# Shaping a minibinder against a YdeI/OmpD-associated protein

The target is a YdeI/OmpD-associated family protein from Actinomycetes, possibly a single domain of it.

Target sequence: VAVARESGMWTLMDDVEDCVVPDDLAAAFDRFPGARDHWESWSASAQKLILTWIVLAKRPETRATRVTTTAEKAARGEKSQ

Starting minibinder, 93 residues: SEESDELIAELEREIDSDYKSARRQLMDIVRQAAEEERRGAEGESEEERSERSERIEDGFDRELDRLISEMFDRLERLERAREEEEEEEEEES

Predicted starting complex, target first:
């Protein structure tokens, strides 16, 4: 169990290191005009930190909030928090 | 300008360094949570394990929020400074 969780964590971080935008975040970008363009203008490190924040949420409600906050703020040219 | 290019490069290096530091701290937290789950696996009922796992995950989420909030503040200031420097170069042209 602990090993499986740790191993799954490393797989998630591999996707983060490649700046892979998960499907729910991609859908959120479509809902907030301009968000994807601003996101793509940010450094890879900024993208990775935000993706880390999103993918490591343990509860679906927390993740949904982080995804929406990210897209909404990106549309205004603001980074997530 | 050459000074402006050097400032932009330094800001980018600091941004990357901050991300890597946060990543290292995150991996330490993951390792610690995994160890805690491993220690408590023996003798637990499935219900007791589920409740303990939930507490560990809640604590992990709180630790992650704290770490990420600290890094977002610094990252946002560094990214904004970089963007402002790039804009100043464009306006001077």

The site is largely helical, with Met13 and Glu17 on one side, a stretch from Ser45 to Leu56 that includes Leu49 and Trp53, and Arg66 nearby. Target loops add Ser43, Lys58, Arg59 and Lys79 to Gln81. The binder meets this surface with two helices.

All structures and binding effects here come from computation, not experiment. Each variant is compared with the template, the best design up to that point.

## The rim of the interface

R38D and R82H together have a neutral influence on predicted binding. The binder's Arg38, on helix 1, only grazes target Ala2, and Asp38 finds no lasting partner. Position 82, on helix 2, makes no steady contact as arginine or histidine. The template stays as it is.

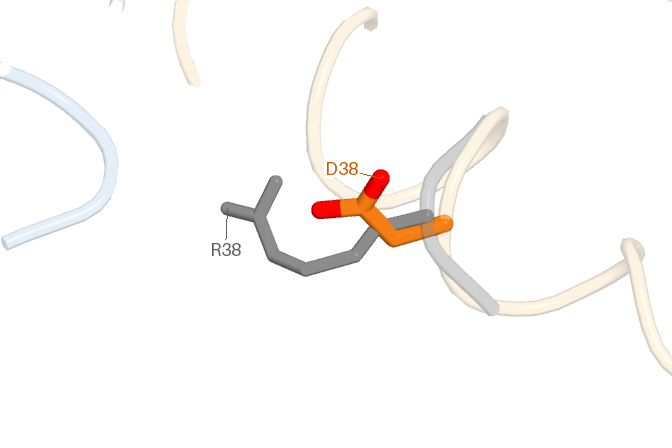
R38D, with no target residue near enough to draw; close-ups show old side chains in gray, new ones in orange and target residues in blue. These views use one predicted model apiece and draw its polar contacts as dashes; the text counts only contacts that most of the models share.

When I15R is introduced on helix 1, predicted binding is essentially unchanged. Arginine rests against target Ser43 and Ser45, which isoleucine hardly reaches. Meanwhile, binder Leu75 leaves target Ala46 and binder Glu79 loses its hydrogen bond to target Ser43, perhaps cancelling the gain. The mutation is set aside.

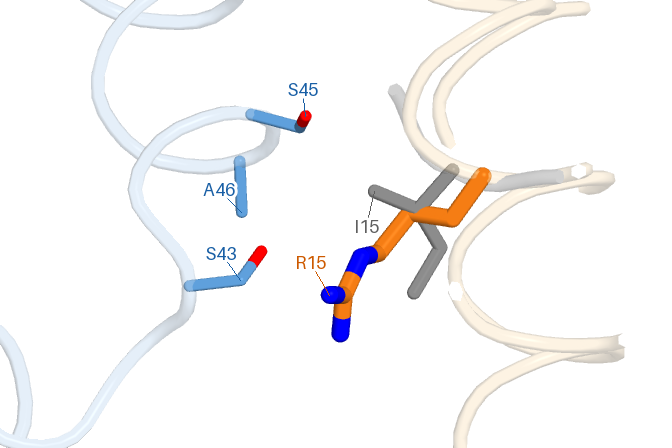
I15R beside target Ser43, Ser45 and Ala46.

## Helix 2 and the target's basic residues

The modelled effect of E57L is improved target engagement. Binder Glu57 forms a salt bridge with target Arg5 and lies against target Lys58. Leucine gives up the bridge but packs against both Lys58 and Arg59, adding a backbone hydrogen bond to the latter. Lysine and arginine have long nonpolar stems, which may explain why leucine suits this charged loop. The variant becomes the template.

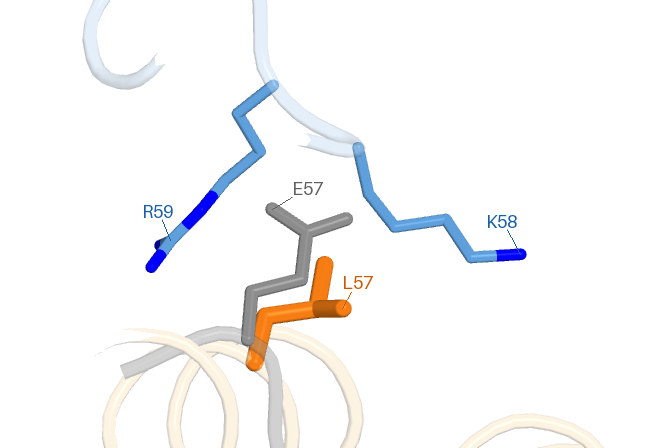
E57L beside target Lys58 and Arg59.

The computed verdict on D65M is reduced binding. Binder Asp65 hydrogen-bonds to target Trp53 and forms a salt bridge with target Arg66. Methionine still touches the tryptophan but makes neither polar interaction, the likely reason for the decline. Asp65 stays.

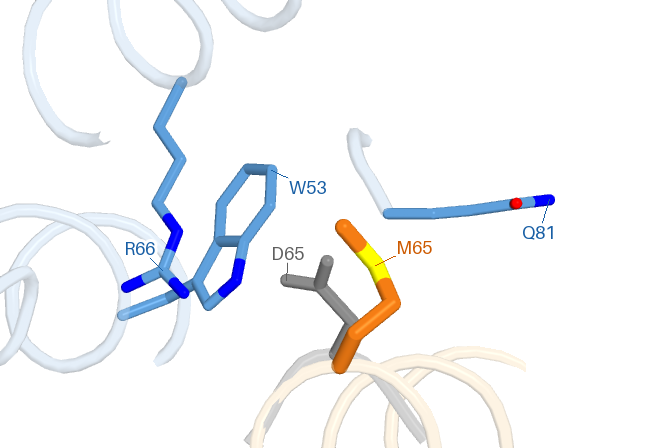
D65M with target Trp53, Arg66 and Gln81.

## Around target Leu49

With Y19F and F72T, predicted binding moves sharply downward. In the template, binder Tyr19 hydrogen-bonds to target Glu17 and lies against Ser45, Lys48 and Leu49, while binder Phe72 covers target Leu49 and Ile50. Phenylalanine lacks the tyrosine hydroxyl, and threonine offers much less nonpolar surface than the ring it replaces. The variant has no reliable modelled placement, so neither mutation can be singled out, and both are dropped.

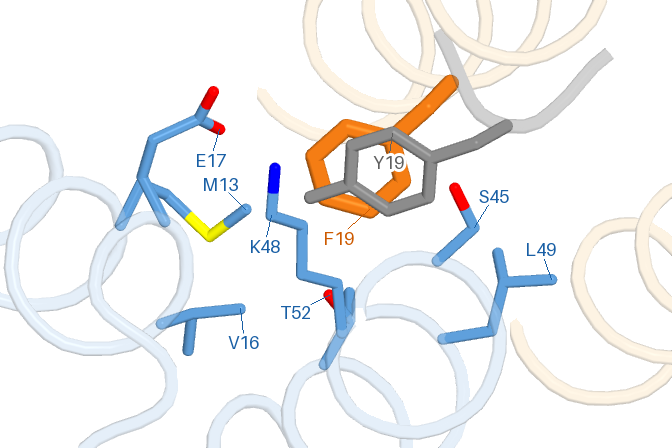
Y19F amid target residues including Glu17, Lys48 and Leu49.

I15F with Y19P strongly disfavors binding in the model and is also discarded. Phenylalanine adds bulk where binder Ile15 only brushes target Ser45. Proline removes the tyrosine's ring and hydroxyl, and tends to disrupt helices. These are possible causes only, since no trustworthy complex emerges.

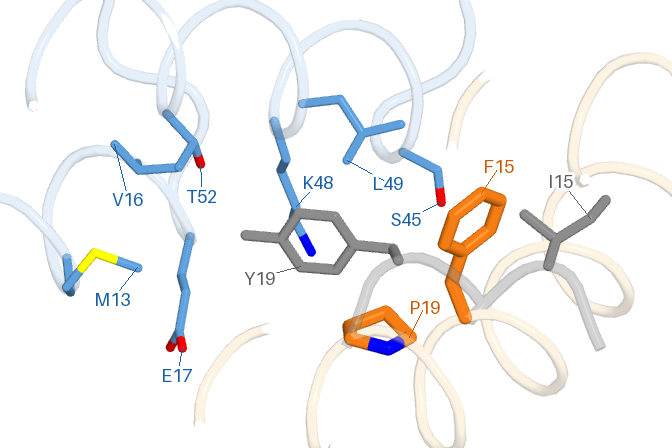
Y19P and I15F, with target residues including Glu17, Ser45 and Leu49.

## Charged contacts on both helices

When R38K enters the template, predicted binding stays about the same. Here binder Arg38 lies against the like-charged target Arg5, whereas lysine makes no steady contact. Removing that pairing brings no evident benefit, so Arg38 remains.

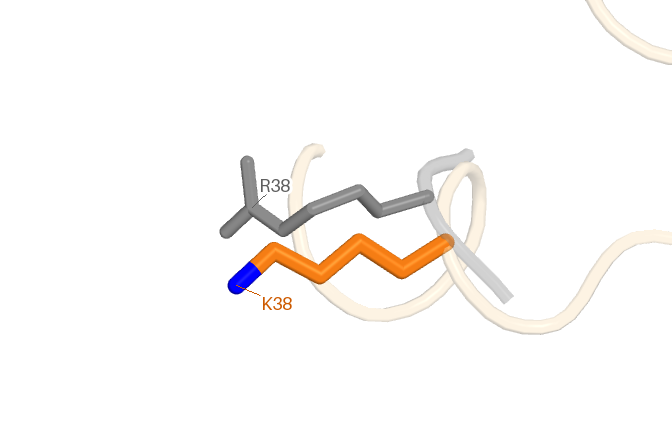
R38K, with no target residue close enough to be shown.

The predicted effect of D65F is reduced engagement. Phenylalanine loses the aspartate's links to target Trp53 and Arg66 and merely skims target Gln81. Two different nonpolar replacements have now fared worse, suggesting that this position needs its carboxylate. The template keeps it.

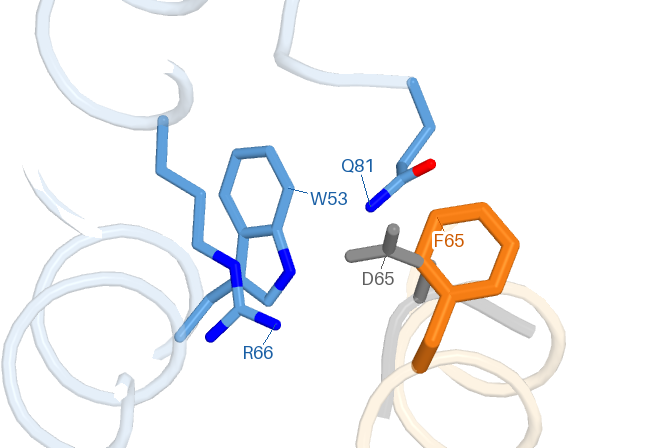
D65F with target Trp53, Arg66 and Gln81.

For R23E, the computed verdict is weaker binding. Binder Arg23 packs against target Met13 and forms a salt bridge with target Glu17. Glutamate keeps the packing but sets a negative charge beside Glu17, and binder Tyr19 loses its hold on that residue too. The charge reversal probably unsettles both interactions, and it is not kept.

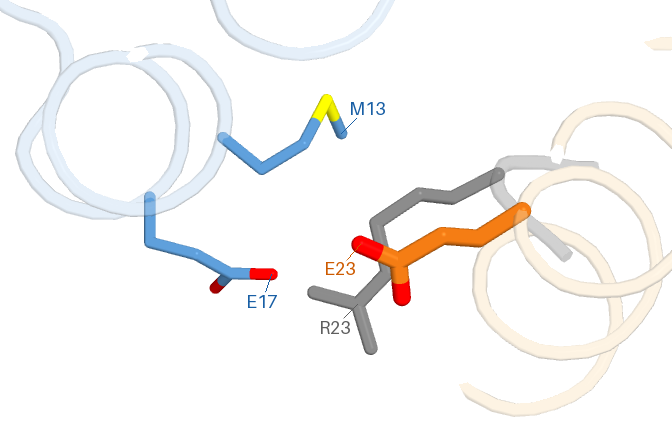
R23E beside target Met13 and Glu17.

## The nonpolar patch and its border

A22R shifts predicted binding downward and is left out. Binder Ala22 lightly touches target Leu49, and arginine makes no stable contact. The contacts do little to explain this, though a long, charged side chain may fit poorly beside the leucine.

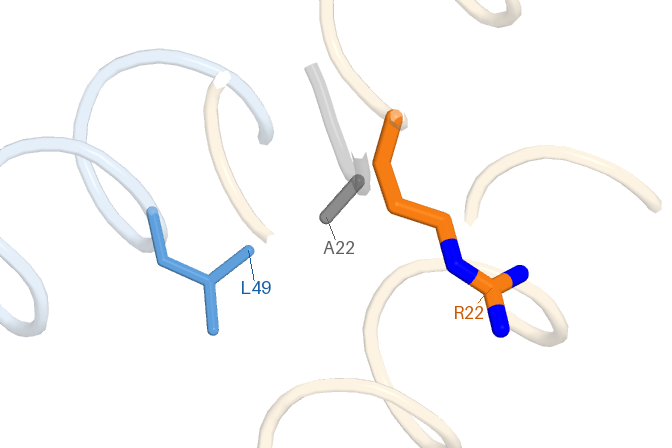
A22R near target Leu49.

Y19L with F72Y is predicted to disfavor binding strongly. Leucine cannot supply the hydrogen bond to target Glu17, and tyrosine adds a hydroxyl to the ring that covered target Leu49 and Ile50. Again the binder cannot be placed with confidence, and the template stands. Every variant lacking Tyr19 has fared this way, but each carries a second mutation.

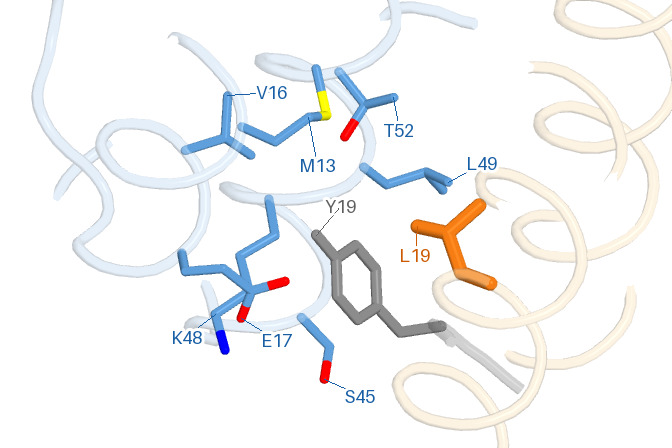
Y19L amid target residues including Glu17, Lys48 and Leu49.

When F72M is introduced alone, predicted binding is greatly improved. Methionine keeps the contacts with target Leu49 and Ile50 and also reaches Ala46 and Lys79, while binder Glu76 settles against that lysine. A flexible nonpolar chain may follow this surface better than a rigid ring. This variant is the new template.

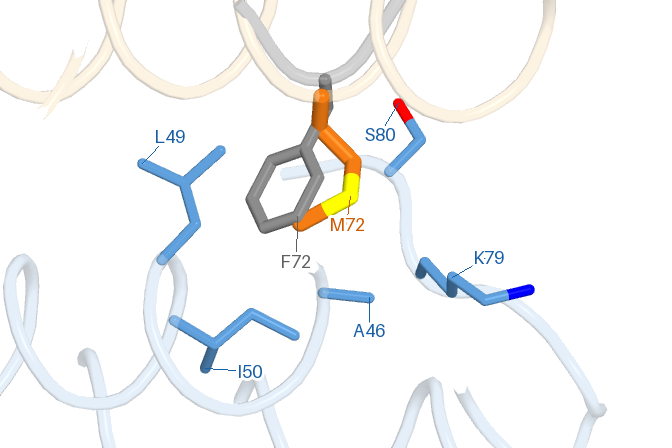
F72M among target Ala46, Leu49, Ile50, Lys79 and Ser80.

The joint effect of I15R and I68T is improved engagement in the model. Binder Arg15 again meets target Ser43 and Ser45, and binder Asp16 gains a hydrogen bond to Ser45. Binder Thr68 retains isoleucine's contacts with target Leu49 and Trp53 but loses Gln81. Nearby, binder Leu75 takes up contact with Leu49 as binder Met71 lets go. I15R alone was neutral, but on an earlier template, so the credit cannot be assigned. Both mutations are carried forward.

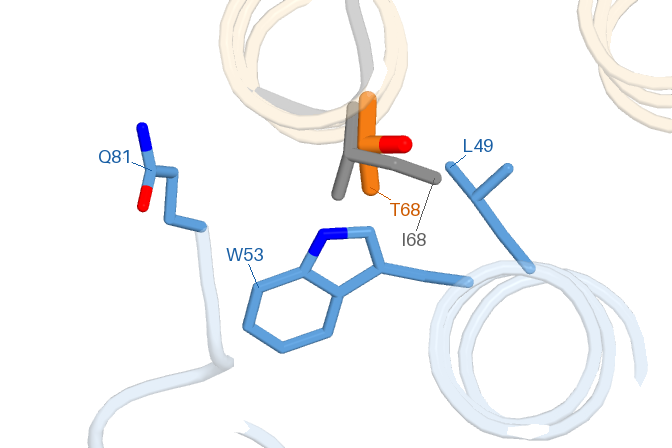
I68T with target Leu49, Trp53 and Gln81.

## Beside the target's loops

The verdict on V30S is stronger predicted binding. Like valine, serine at this helix 1 position touches target Leu56, but it also hydrogen-bonds to target Lys58 through both side chain and backbone. A small polar residue seems well matched to this boundary between nonpolar and charged surface. Binder Leu64 gains contact with target Trp53, and binder Met71 returns to target Leu49. Ser30 joins the template.

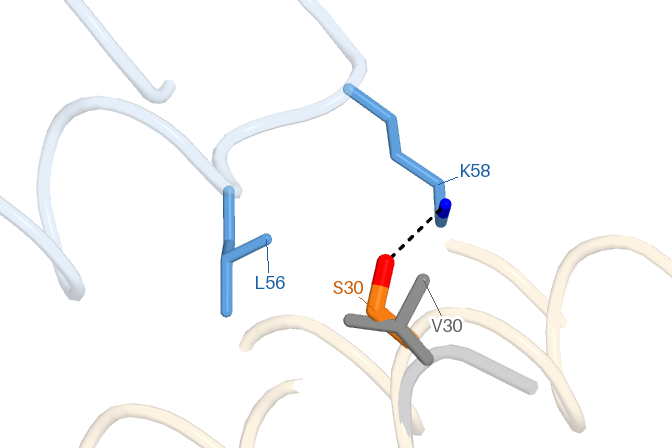
V30S beside target Leu56 and Lys58.

With S69A, predicted binding moves neither up nor down. Binder Ser69 rests against target Gln81, which alanine scarcely touches, so that contact appears to contribute little. The serine stays.

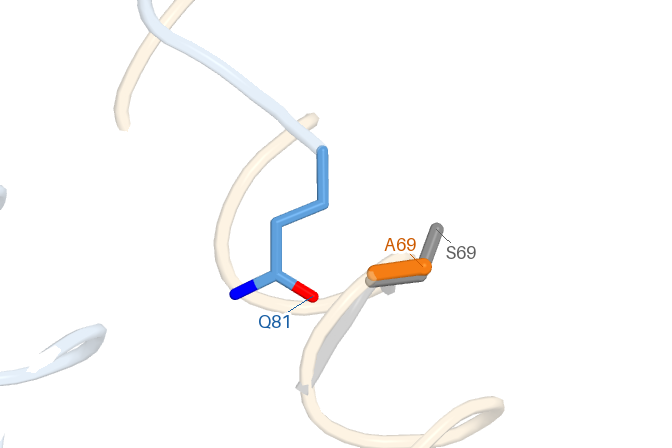
S69A near target Gln81.

S69I likewise has a neutral influence on computed binding and is not adopted. Isoleucine keeps contact with target Gln81, while binder Thr68 slips off target Leu49. Extra nonpolar bulk seems to buy nothing at this edge.

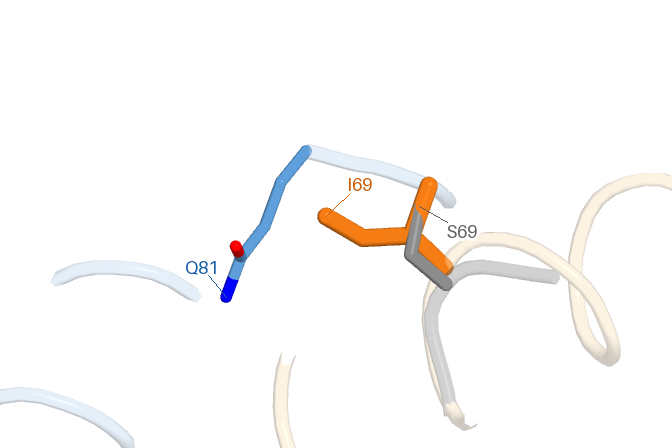
S69I near target Gln81.

## What the target wants from a binder

The best design overall carries I15R, V30S, E57L, I68T and F72M. Its interface is modelled with confidence, and it is predicted to bind far better than the starting design.

Final sequence: SEESDELIAELERERDSDYKSARRQLMDISRQAAEEERRGAEGESEEERSERSERILDGFDRELDRLTSEMMDRLERLERAREEEEEEEEEES

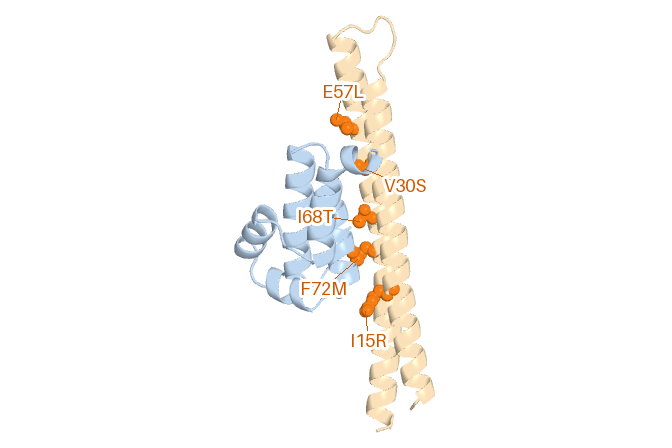
The whole final complex, with the target pale blue, the binder pale orange and side chains that differ from the start as orange spheres.

The predictions favor covering the target's nonpolar patch of Leu49, Ile50, Trp53 and Leu56. Binder Leu64, Thr68, Met71, Met72 and Leu75 do much of this, with flexible methionine clearly preferred to phenylalanine at 72.

Around that patch, they favor matched polar partners: binder Arg23 for target Glu17, and binder Asp65 for target Trp53 and Arg66. Binder Tyr19, spanning target Glu17 and Leu49, looks worth preserving, although it was never changed alone. At the target's Lys58–Arg59 loop, the preference is for a small hydrogen-bonding residue at binder position 30 and leucine at 57, alongside the salt bridges from binder Glu54, Asp58 and Asp61. Arg15 is favored as tested together with Thr68, while binder positions 38, 69 and 82 appear tolerant.

The predictions argue against a negative charge at binder position 23, nonpolar replacements at 65, arginine at 22, and replacing Tyr19 along with position 15 or 72.